Client: The target is a NIPSNAP family protein from Chloroflexota: MIYEMRTYETMPGKLQKLNDRFEHVTLGYFDKYNIRTVGFWTEDVGTNNRLVYLLEFDNLAQRDEAWAKFRADEDRIKAFDESEKDGPLVAKIYNTILKPTSYSQLK

The starting nanobody, numbered sequentially along its chain, is: EVQLVESGGGVVQPGRSLRLSCAASGFTIKFFSMHWVRQAPGKGLEWIGNIKQDGSTDYNPSLKSLVTISRDDSTNTLYLQMNSLRAEDTAIYYCARILSAHRDPLKPRPFNYWGKGTLVTVSS

Modelled complex:
């Protein structure tokens, strides 16, 4: 397995709206395209505008195909456009592709 | 607040047809795979089928000829059509929003939502 850690830095005041979109839209399309979720976190100590989440993929090929399909889904695009009618939710995305260590509980 | 409310249950004679409804609020059903599940008295949960975001459906092979799942996006409502009902179809019928990357949609995962169910009794 490989893992992708993503950190979304939101526009000011948009963290709750981003969380709402994940729970009520994005997770449905993650399920549709086999983008498997490990967990979602906000920073209790840190910044007030970040969402951190961890994804699981079989390999880089599955990851690339899954994101390509997710990004091209017309119904998802329309729903995301609607969620951003009052401005974008996300200012910046940081991502890191991770390989488990031999002692990790997630392998 | 996410809510799923089933309706259309009741007592029905064997051989008849019945359509169950599931009214969804707090989210848009077309963004998720939506499921029907039933539980007969004294039995475990039995998955009936789903309707995916694109409108395609999958069914439990043992029920495939007897059931049809559909959805009305304009009313945010999920339907289960059941035909040729038998006494063994007596159960509580649930609609659910299930997020599962696994082959078994009944395994627990975060963000699963279930209705309270509607009872269907098939008897003469």
């Amino acid at each position: 397995m490989i893992y992708e850690m993503r950190t979304y830095e939101t526009m000011p005041g948009k963290l709750q709206k981003l969380n709402d979109r994940f729970e009520h839209v994005t997770l449905g399309y993650f399920d549709k395209y086999n983008i498997r979720t490990v967990g979602f976190w906000t920073e209790d100590v840190g910044t007030n505008n970040r969402l951190v989440y961890l994804l699981e993929f079989d390999n880089l090929a599955q990851r690339d195909e899954a994101w390509a399909k997710f990004r091209a889904d017309e119904d998802r695009i329309k729903a995301f456009d609607e969620s951003e009618k009052d401005g974008p939710l996300v200012a910046k995305i940081y991502n890191t592709i991770l390989k488990p260590t031999s002692y990790s509980q997630l392998k | 607040e996410v809510q799923l409310v089933e309706s259309g249950g009741g007592v029905v004679q064997p051989g008849r047809s019945l359509r169950l409804s599931c009214a969804a609020s707090g989210f848009t059903i077309k963004f998720f795979s939506m499921h029907w599940v039933r539980q007969a008295p004294g039995k475990g949960l039995e998955w009936i089928g789903n309707i995916k975001q694109d409108g395609s459906t999958d069914y439990n092979p043992s029920l495939k000829s007897l059931v049809t799942i559909s959805r009305d996006d304009s009313t945010n409502t999920l339907y289960l059509q059941m035909n040729s009902l038998r006494a063994e179809d007596t159960a509580i019928y649930y609609c659910a929003r299930i997020l599962s990357a696994h082959r078994d949609p009944l395994k627990p995962r975060p963000f699963n939502y279930w209705g309270k169910g509607t009872l269907v009794t098939v008897s003469s």

Consultant: Every structure and binding effect discussed here is computed rather than measured.

Client: The first design is F32Y/S100F. In the binder, CDR1's F32 rests against target H24, V25, L27 and G28, and the backbone of CDR3's S100 hydrogen-bonds to target D31. Is this pair bad news for binding?

Consultant: Yes, predicted binding suffers badly, and the starting design remains the current lead. No reliable bound arrangement emerges. The added hydroxyl or the new ring may fit poorly, but their effects cannot be separated.

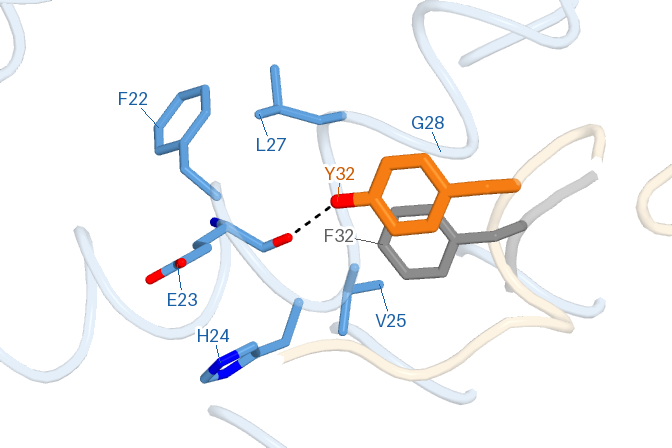
F32Y beside target H24, V25, L27 and G28, with the old side chain gray, the new one orange and target residues blue. Dashes in these pictures mark polar contacts in a single prediction; the discussion ignores those that don't recur across predictions.

Client: Binder S33 in CDR1 grazes target D31, while R109 in CDR3 hydrogen-bonds to the backbone of target T37. Does S33Y/R109G enhance binding?

Consultant: No, it reduces predicted binding, and the binder's placement becomes uncertain. Glycine gives up arginine's bonding group and may loosen the loop, while tyrosine may crowd the interface. Either could be responsible.

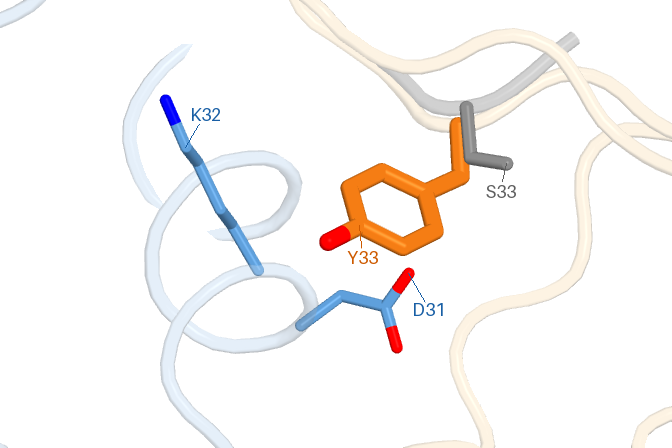
S33Y beside target D31 and K32.

Client: Binder Q53 in CDR2 hydrogen-bonds to the backbone of target G28 and leans on target K32. Does Q53P give the target a stronger partner?

Consultant: No, a far weaker one is predicted, with no dependable pose. Proline cannot supply glutamine's side-chain hydrogen bond, and its ring may also distort the loop.

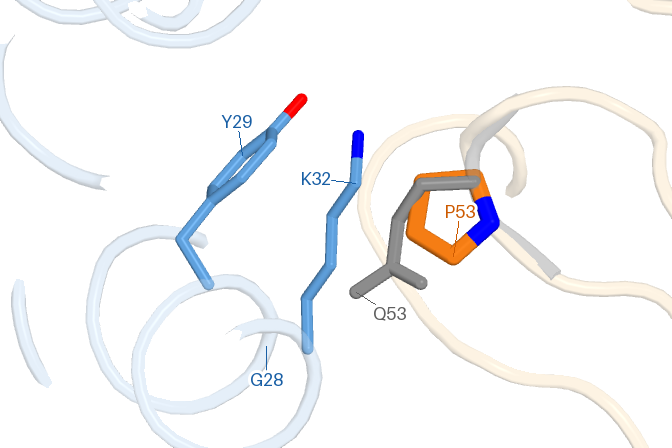
Q53P laid onto the earlier design's pose, near target G28, Y29 and K32.

Client: Binder F31 in CDR1 sits against V25, Y29 and A79, all helical residues of the target. Which way does binding move with F31W?

Consultant: Downward: computed binding deteriorates. The new contacts are unclear, though tryptophan may be too bulky for this largely hydrophobic patch.

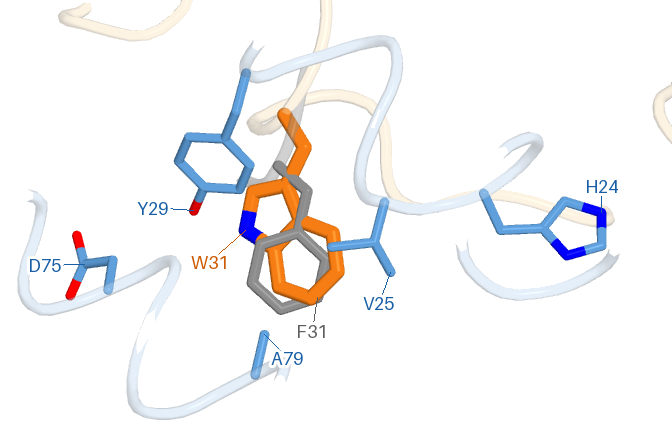
F31W among target V25, Y29 and A79.

Client: Binder S100 holds target D31 through its backbone. After S100T, does the binder attach better?

Consultant: Yes, it is predicted to attach better, and this becomes the current lead. T100 keeps the backbone bond and adds a side-chain hydrogen bond to target D31, which the backbone of binder A101 now engages too. Threonine's branching may steady the loop and orient the hydroxyl toward the carboxylate.

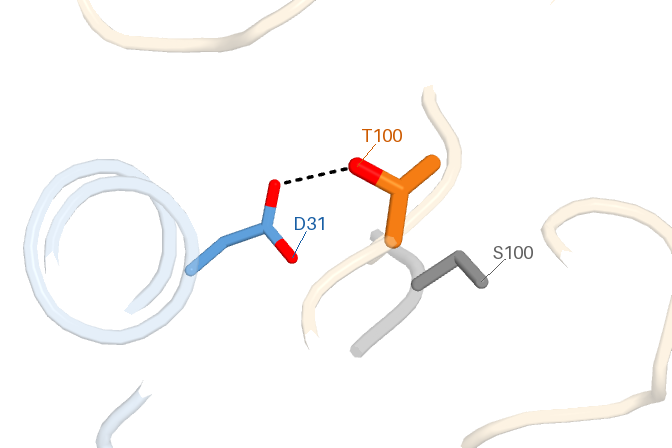
S100T beside target D31.

Client: Binder F31 meets target V25, Y29 and A79, and its neighbour F32 covers target H24, V25, L27 and G28. With F31Y/F32W, is the complex more or less stable?

Consultant: Less stable than the current lead, by prediction. Y31 keeps the same partners. W32 touches target E23, H24, L27 and G28 and hydrogen-bonds to the H24 backbone, but leaves V25. The larger ring may sit less comfortably on the helix despite that bond, although this pair alone cannot assign blame.

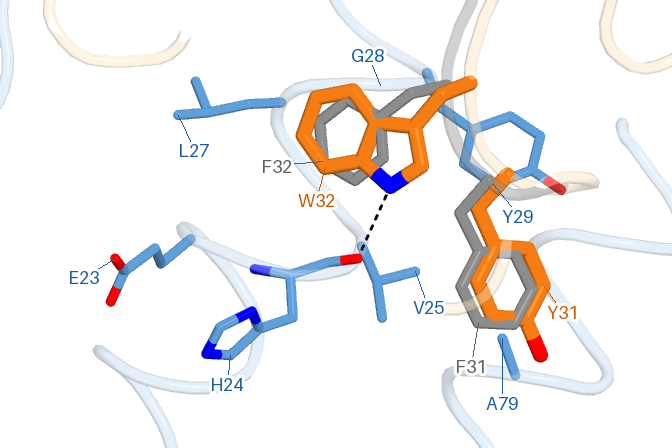
F31Y/F32W with target E23, H24, V25, L27, G28, Y29 and A79.

Client: F32N/R97S replaces that same binder F32 along with CDR3's R97, which hydrogen-bonds to the backbone of target E23. Is that bad news?

Consultant: Yes, modelled binding falls sharply, and no trustworthy pose remains. Small, polar asparagine probably cannot replace the ring's broad contact, and serine is likely too short for arginine's bond. How the loss divides between them is unknown.

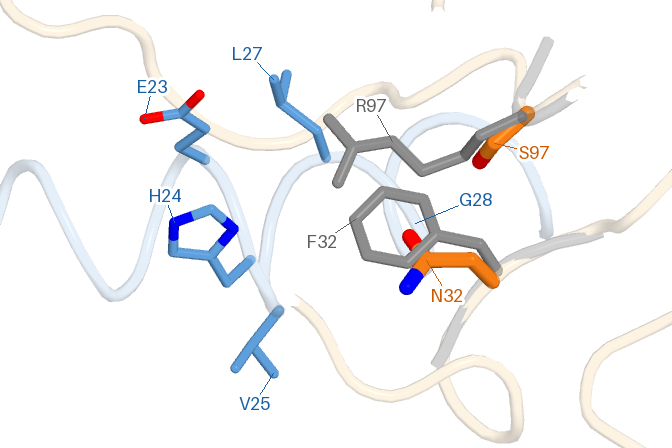
F32N/R97S laid onto the earlier design's pose, by target E23, H24, V25, L27 and G28.

Client: Binder Y113 in CDR3 hydrogen-bonds to target E23. Does Y113F enhance binding?

Consultant: No, it is expected to reduce binding. F113 makes no lasting target contact. Binder R97 and F111 also lose hold of target E23, and binder F27 parts from target H24. Since only a hydroxyl is removed, its bond seems to secure this whole edge of the interface.

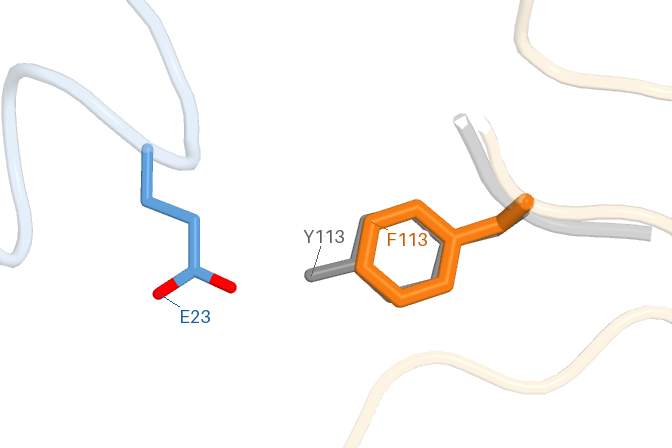
Y113F beside target E23.

Client: Binder H102 in CDR3 lies against R36 on a target strand. Does H102Y make a stronger partner than the current lead?

Consultant: No, a roughly equivalent one in the predictions, so histidine stays. Y102 only brushes target R36 and T37, while binder R103 gains contact with target V38 and L106. Those shifts may offset each other.

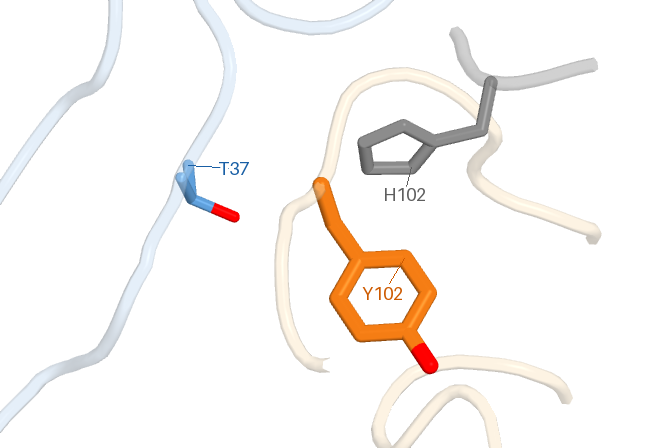
H102Y near target T37, with the old binder laid onto the new pose.

Client: Binder T28 in CDR1 has no persistent target contact, and F111 in CDR3 touches target E23 and L27. In which direction does T28S/F111L move binding?

Consultant: Upward: predicted binding improves, and both substitutions join S100T in the current lead. S28 also lacks a regular partner, L111 retains only target L27, and binder A101 slips off target R36. The contacts do not explain the gain. Leucine may fit more easily, but this design does not isolate it.

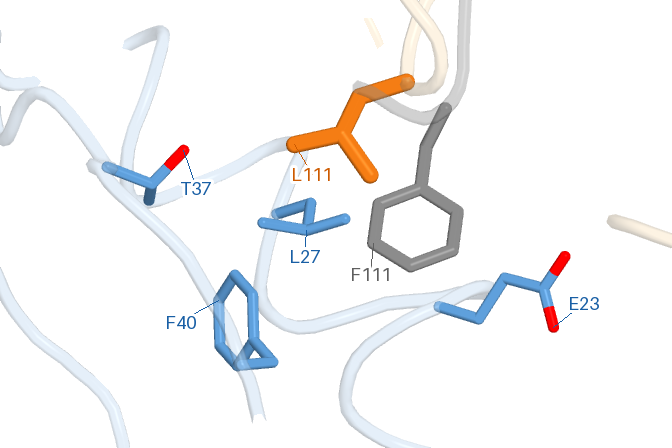
F111L with target E23, L27, T37 and F40.

Client: Returning to binder F31, against target V25, Y29 and A79, does the binder attach better after F31L?

Consultant: No, it is predicted to attach far less well, without a settled binding position. Being hydrophobic appears insufficient here, and the patch may need a flat aromatic face.

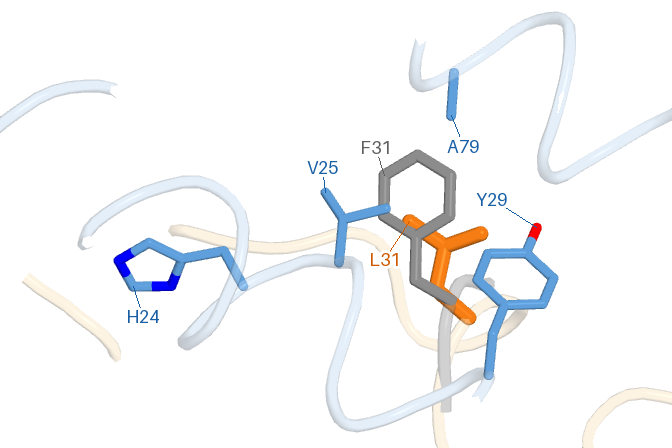
F31L among target H24, V25, Y29 and A79.

Client: If F31Y alone goes onto that same patch, is the complex more or less stable?

Consultant: About equally stable, as modelled, so the current lead keeps F31. Tyrosine still meets target V25, Y29 and A79, suggesting that the ring matters and the hydroxyl is tolerated. This also points to F32W as the likelier problem in F31Y/F32W, although the background differs.

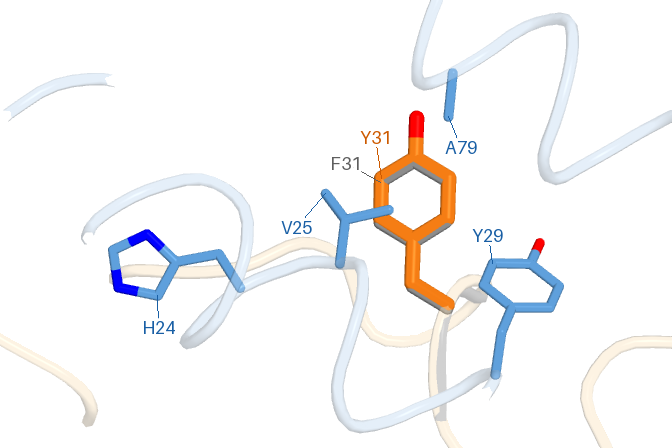
F31Y among target H24, V25, Y29 and A79.

Client: Binder T100 has a backbone hydrogen bond to target D31 in the current lead. Is T100Y bad news for binding?

Consultant: No, good news: predicted binding rises, and Y100 enters the current lead. It preserves the backbone bond, lies against target F30, D31, I35 and R36, and hydrogen-bonds to the I35 backbone. Binder R103 gains contact with target R36. In exchange, binder F32, A101 and H102 lose their links to target V25, D31 and T37, respectively.

The ring probably helps by spanning from the target's helix to the adjoining loop and strand, with the hydroxyl fastening it. Phenylalanine in F32Y/S100F lacks that hydroxyl, but the accompanying substitution clouds the comparison.

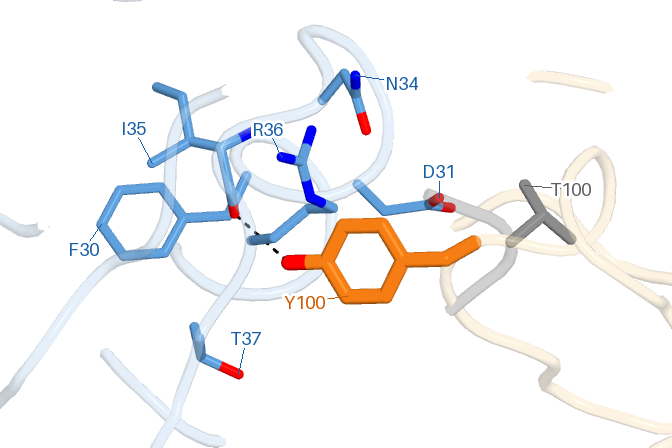
T100Y with target F30, D31, I35 and R36.

Client: Binder Q53 bonds to the target's G28 backbone and touches its K32. Does Q53E make a stronger partner?

Consultant: No, a much weaker one is computed, with no convincing pose. A negative charge near lysine looks attractive, but glutamate cannot donate a hydrogen bond to a backbone carbonyl. Together with Q53P, this suggests that glutamine's donor group is what counts.

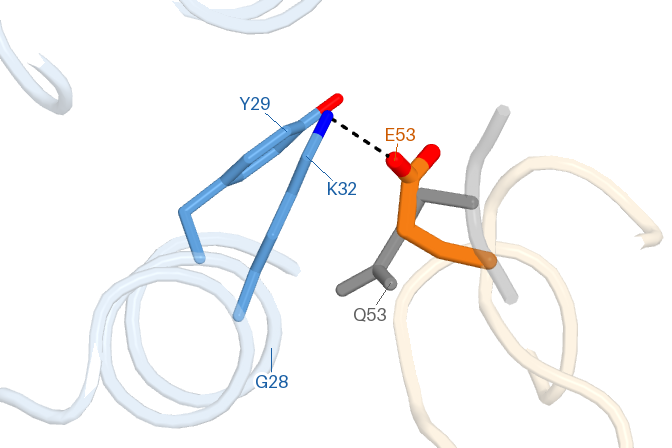
Q53E near target G28, Y29 and K32.

Client: With Y100 in place, binder F31 still contacts target V25, Y29 and A79. Which way does F31W move binding now?

Consultant: Downward again in the predictions. This time tryptophan is placed against the same target residues, so the contacts alone do not explain the loss. Across the substitutions here, a single six-membered ring seems to fit best.

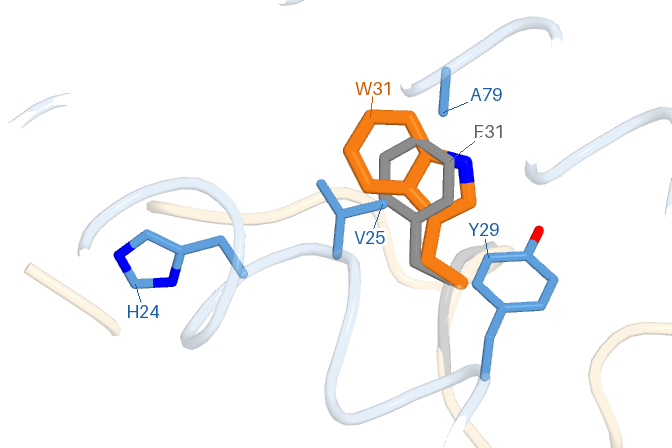
F31W with target H24, V25, Y29 and A79.

Client: Binder Y113 still hydrogen-bonds to target E23. What is the direction of any change with Y113T?

Consultant: Steeply downward for predicted binding. T113 has no sustained target contact, though binder L111 settles against target L27. Threonine has a hydroxyl but probably lacks the reach, while phenylalanine has the ring without the hydroxyl. This position appears to need both.

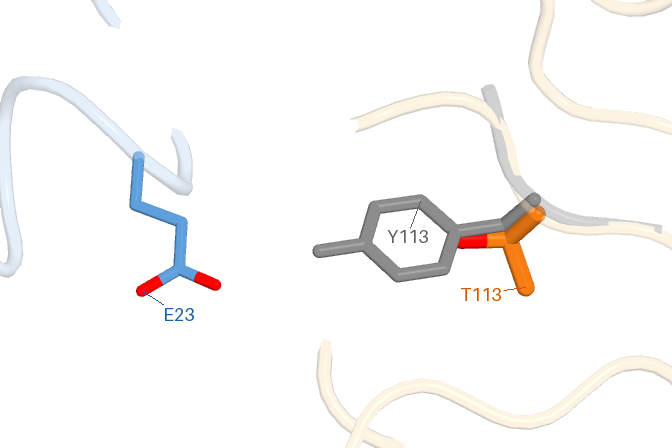
Y113T beside target E23.

Client: Binder L111 now only skims target L27. After L111F, does the binder attach better?

Consultant: No, it is predicted to attach far less well. F111 finds no stable target contact, binder L99 loses its packing against target D31, and binder Y100 loses its packing against target F30 and D31. The larger ring may push CDR3 out of position. Because binder S28 stays, this isolates a preference for leucine, at least alongside Y100.

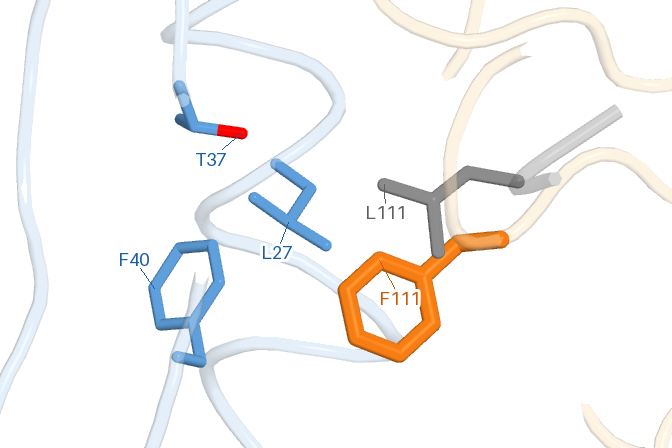
L111F with target L27, T37 and F40.

Client: Which design ranks best overall?

Consultant: The one carrying T28S/S100Y/F111L, which has a confidently modelled interface and is predicted to bind far better than the start: EVQLVESGGGVVQPGRSLRLSCAASGFSIKFFSMHWVRQAPGKGLEWIGNIKQDGSTDYNPSLKSLVTISRDDSTNTLYLQMNSLRAEDTAIYYCARILYAHRDPLKPRPLNYWGKGTLVTVSS

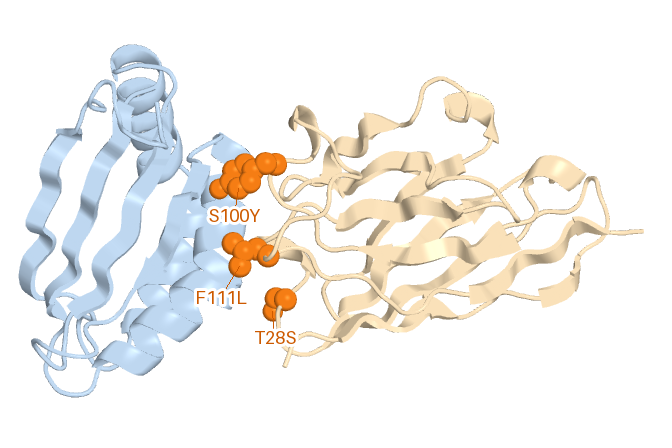
The whole final complex, with the target pale blue, the binder pale orange and the T28S/S100Y/F111L side chains as orange spheres.

Client: What does this target want from a binder?

Consultant: The predictions favor well-sized hydrophobic side chains along the target's helical stretch from E23 to K32, held by specific hydrogen bonds. In the binder's CDR1, that means phenylalanine or tyrosine at 31 against target V25, Y29 and A79. Phenylalanine at 32 covers target H24, L27 and G28 and seems worth keeping, though its replacements all come in pairs. In CDR2, glutamine at 53 supplies the bond to the target's G28 backbone.

In CDR3, they favor tyrosine at 100 to reach target F30, D31, I35 and R36, tyrosine at 113 to bond with target E23, and leucine at 111, apparently to let the loop sit properly. Binder F27 and L99 also touch the helix but are untested. Tyrosine at 102 makes little difference, and serine at 28 has no demonstrated benefit of its own.

The predictions argue against leucine or tryptophan at 31, proline or glutamate at 53, phenylalanine at 111 alongside Y100, and any loss of tyrosine's reach or hydroxyl at 113. They favor added bulk where it gains both packing and a hydrogen bond, as at 100, but not where a smaller side chain already fits.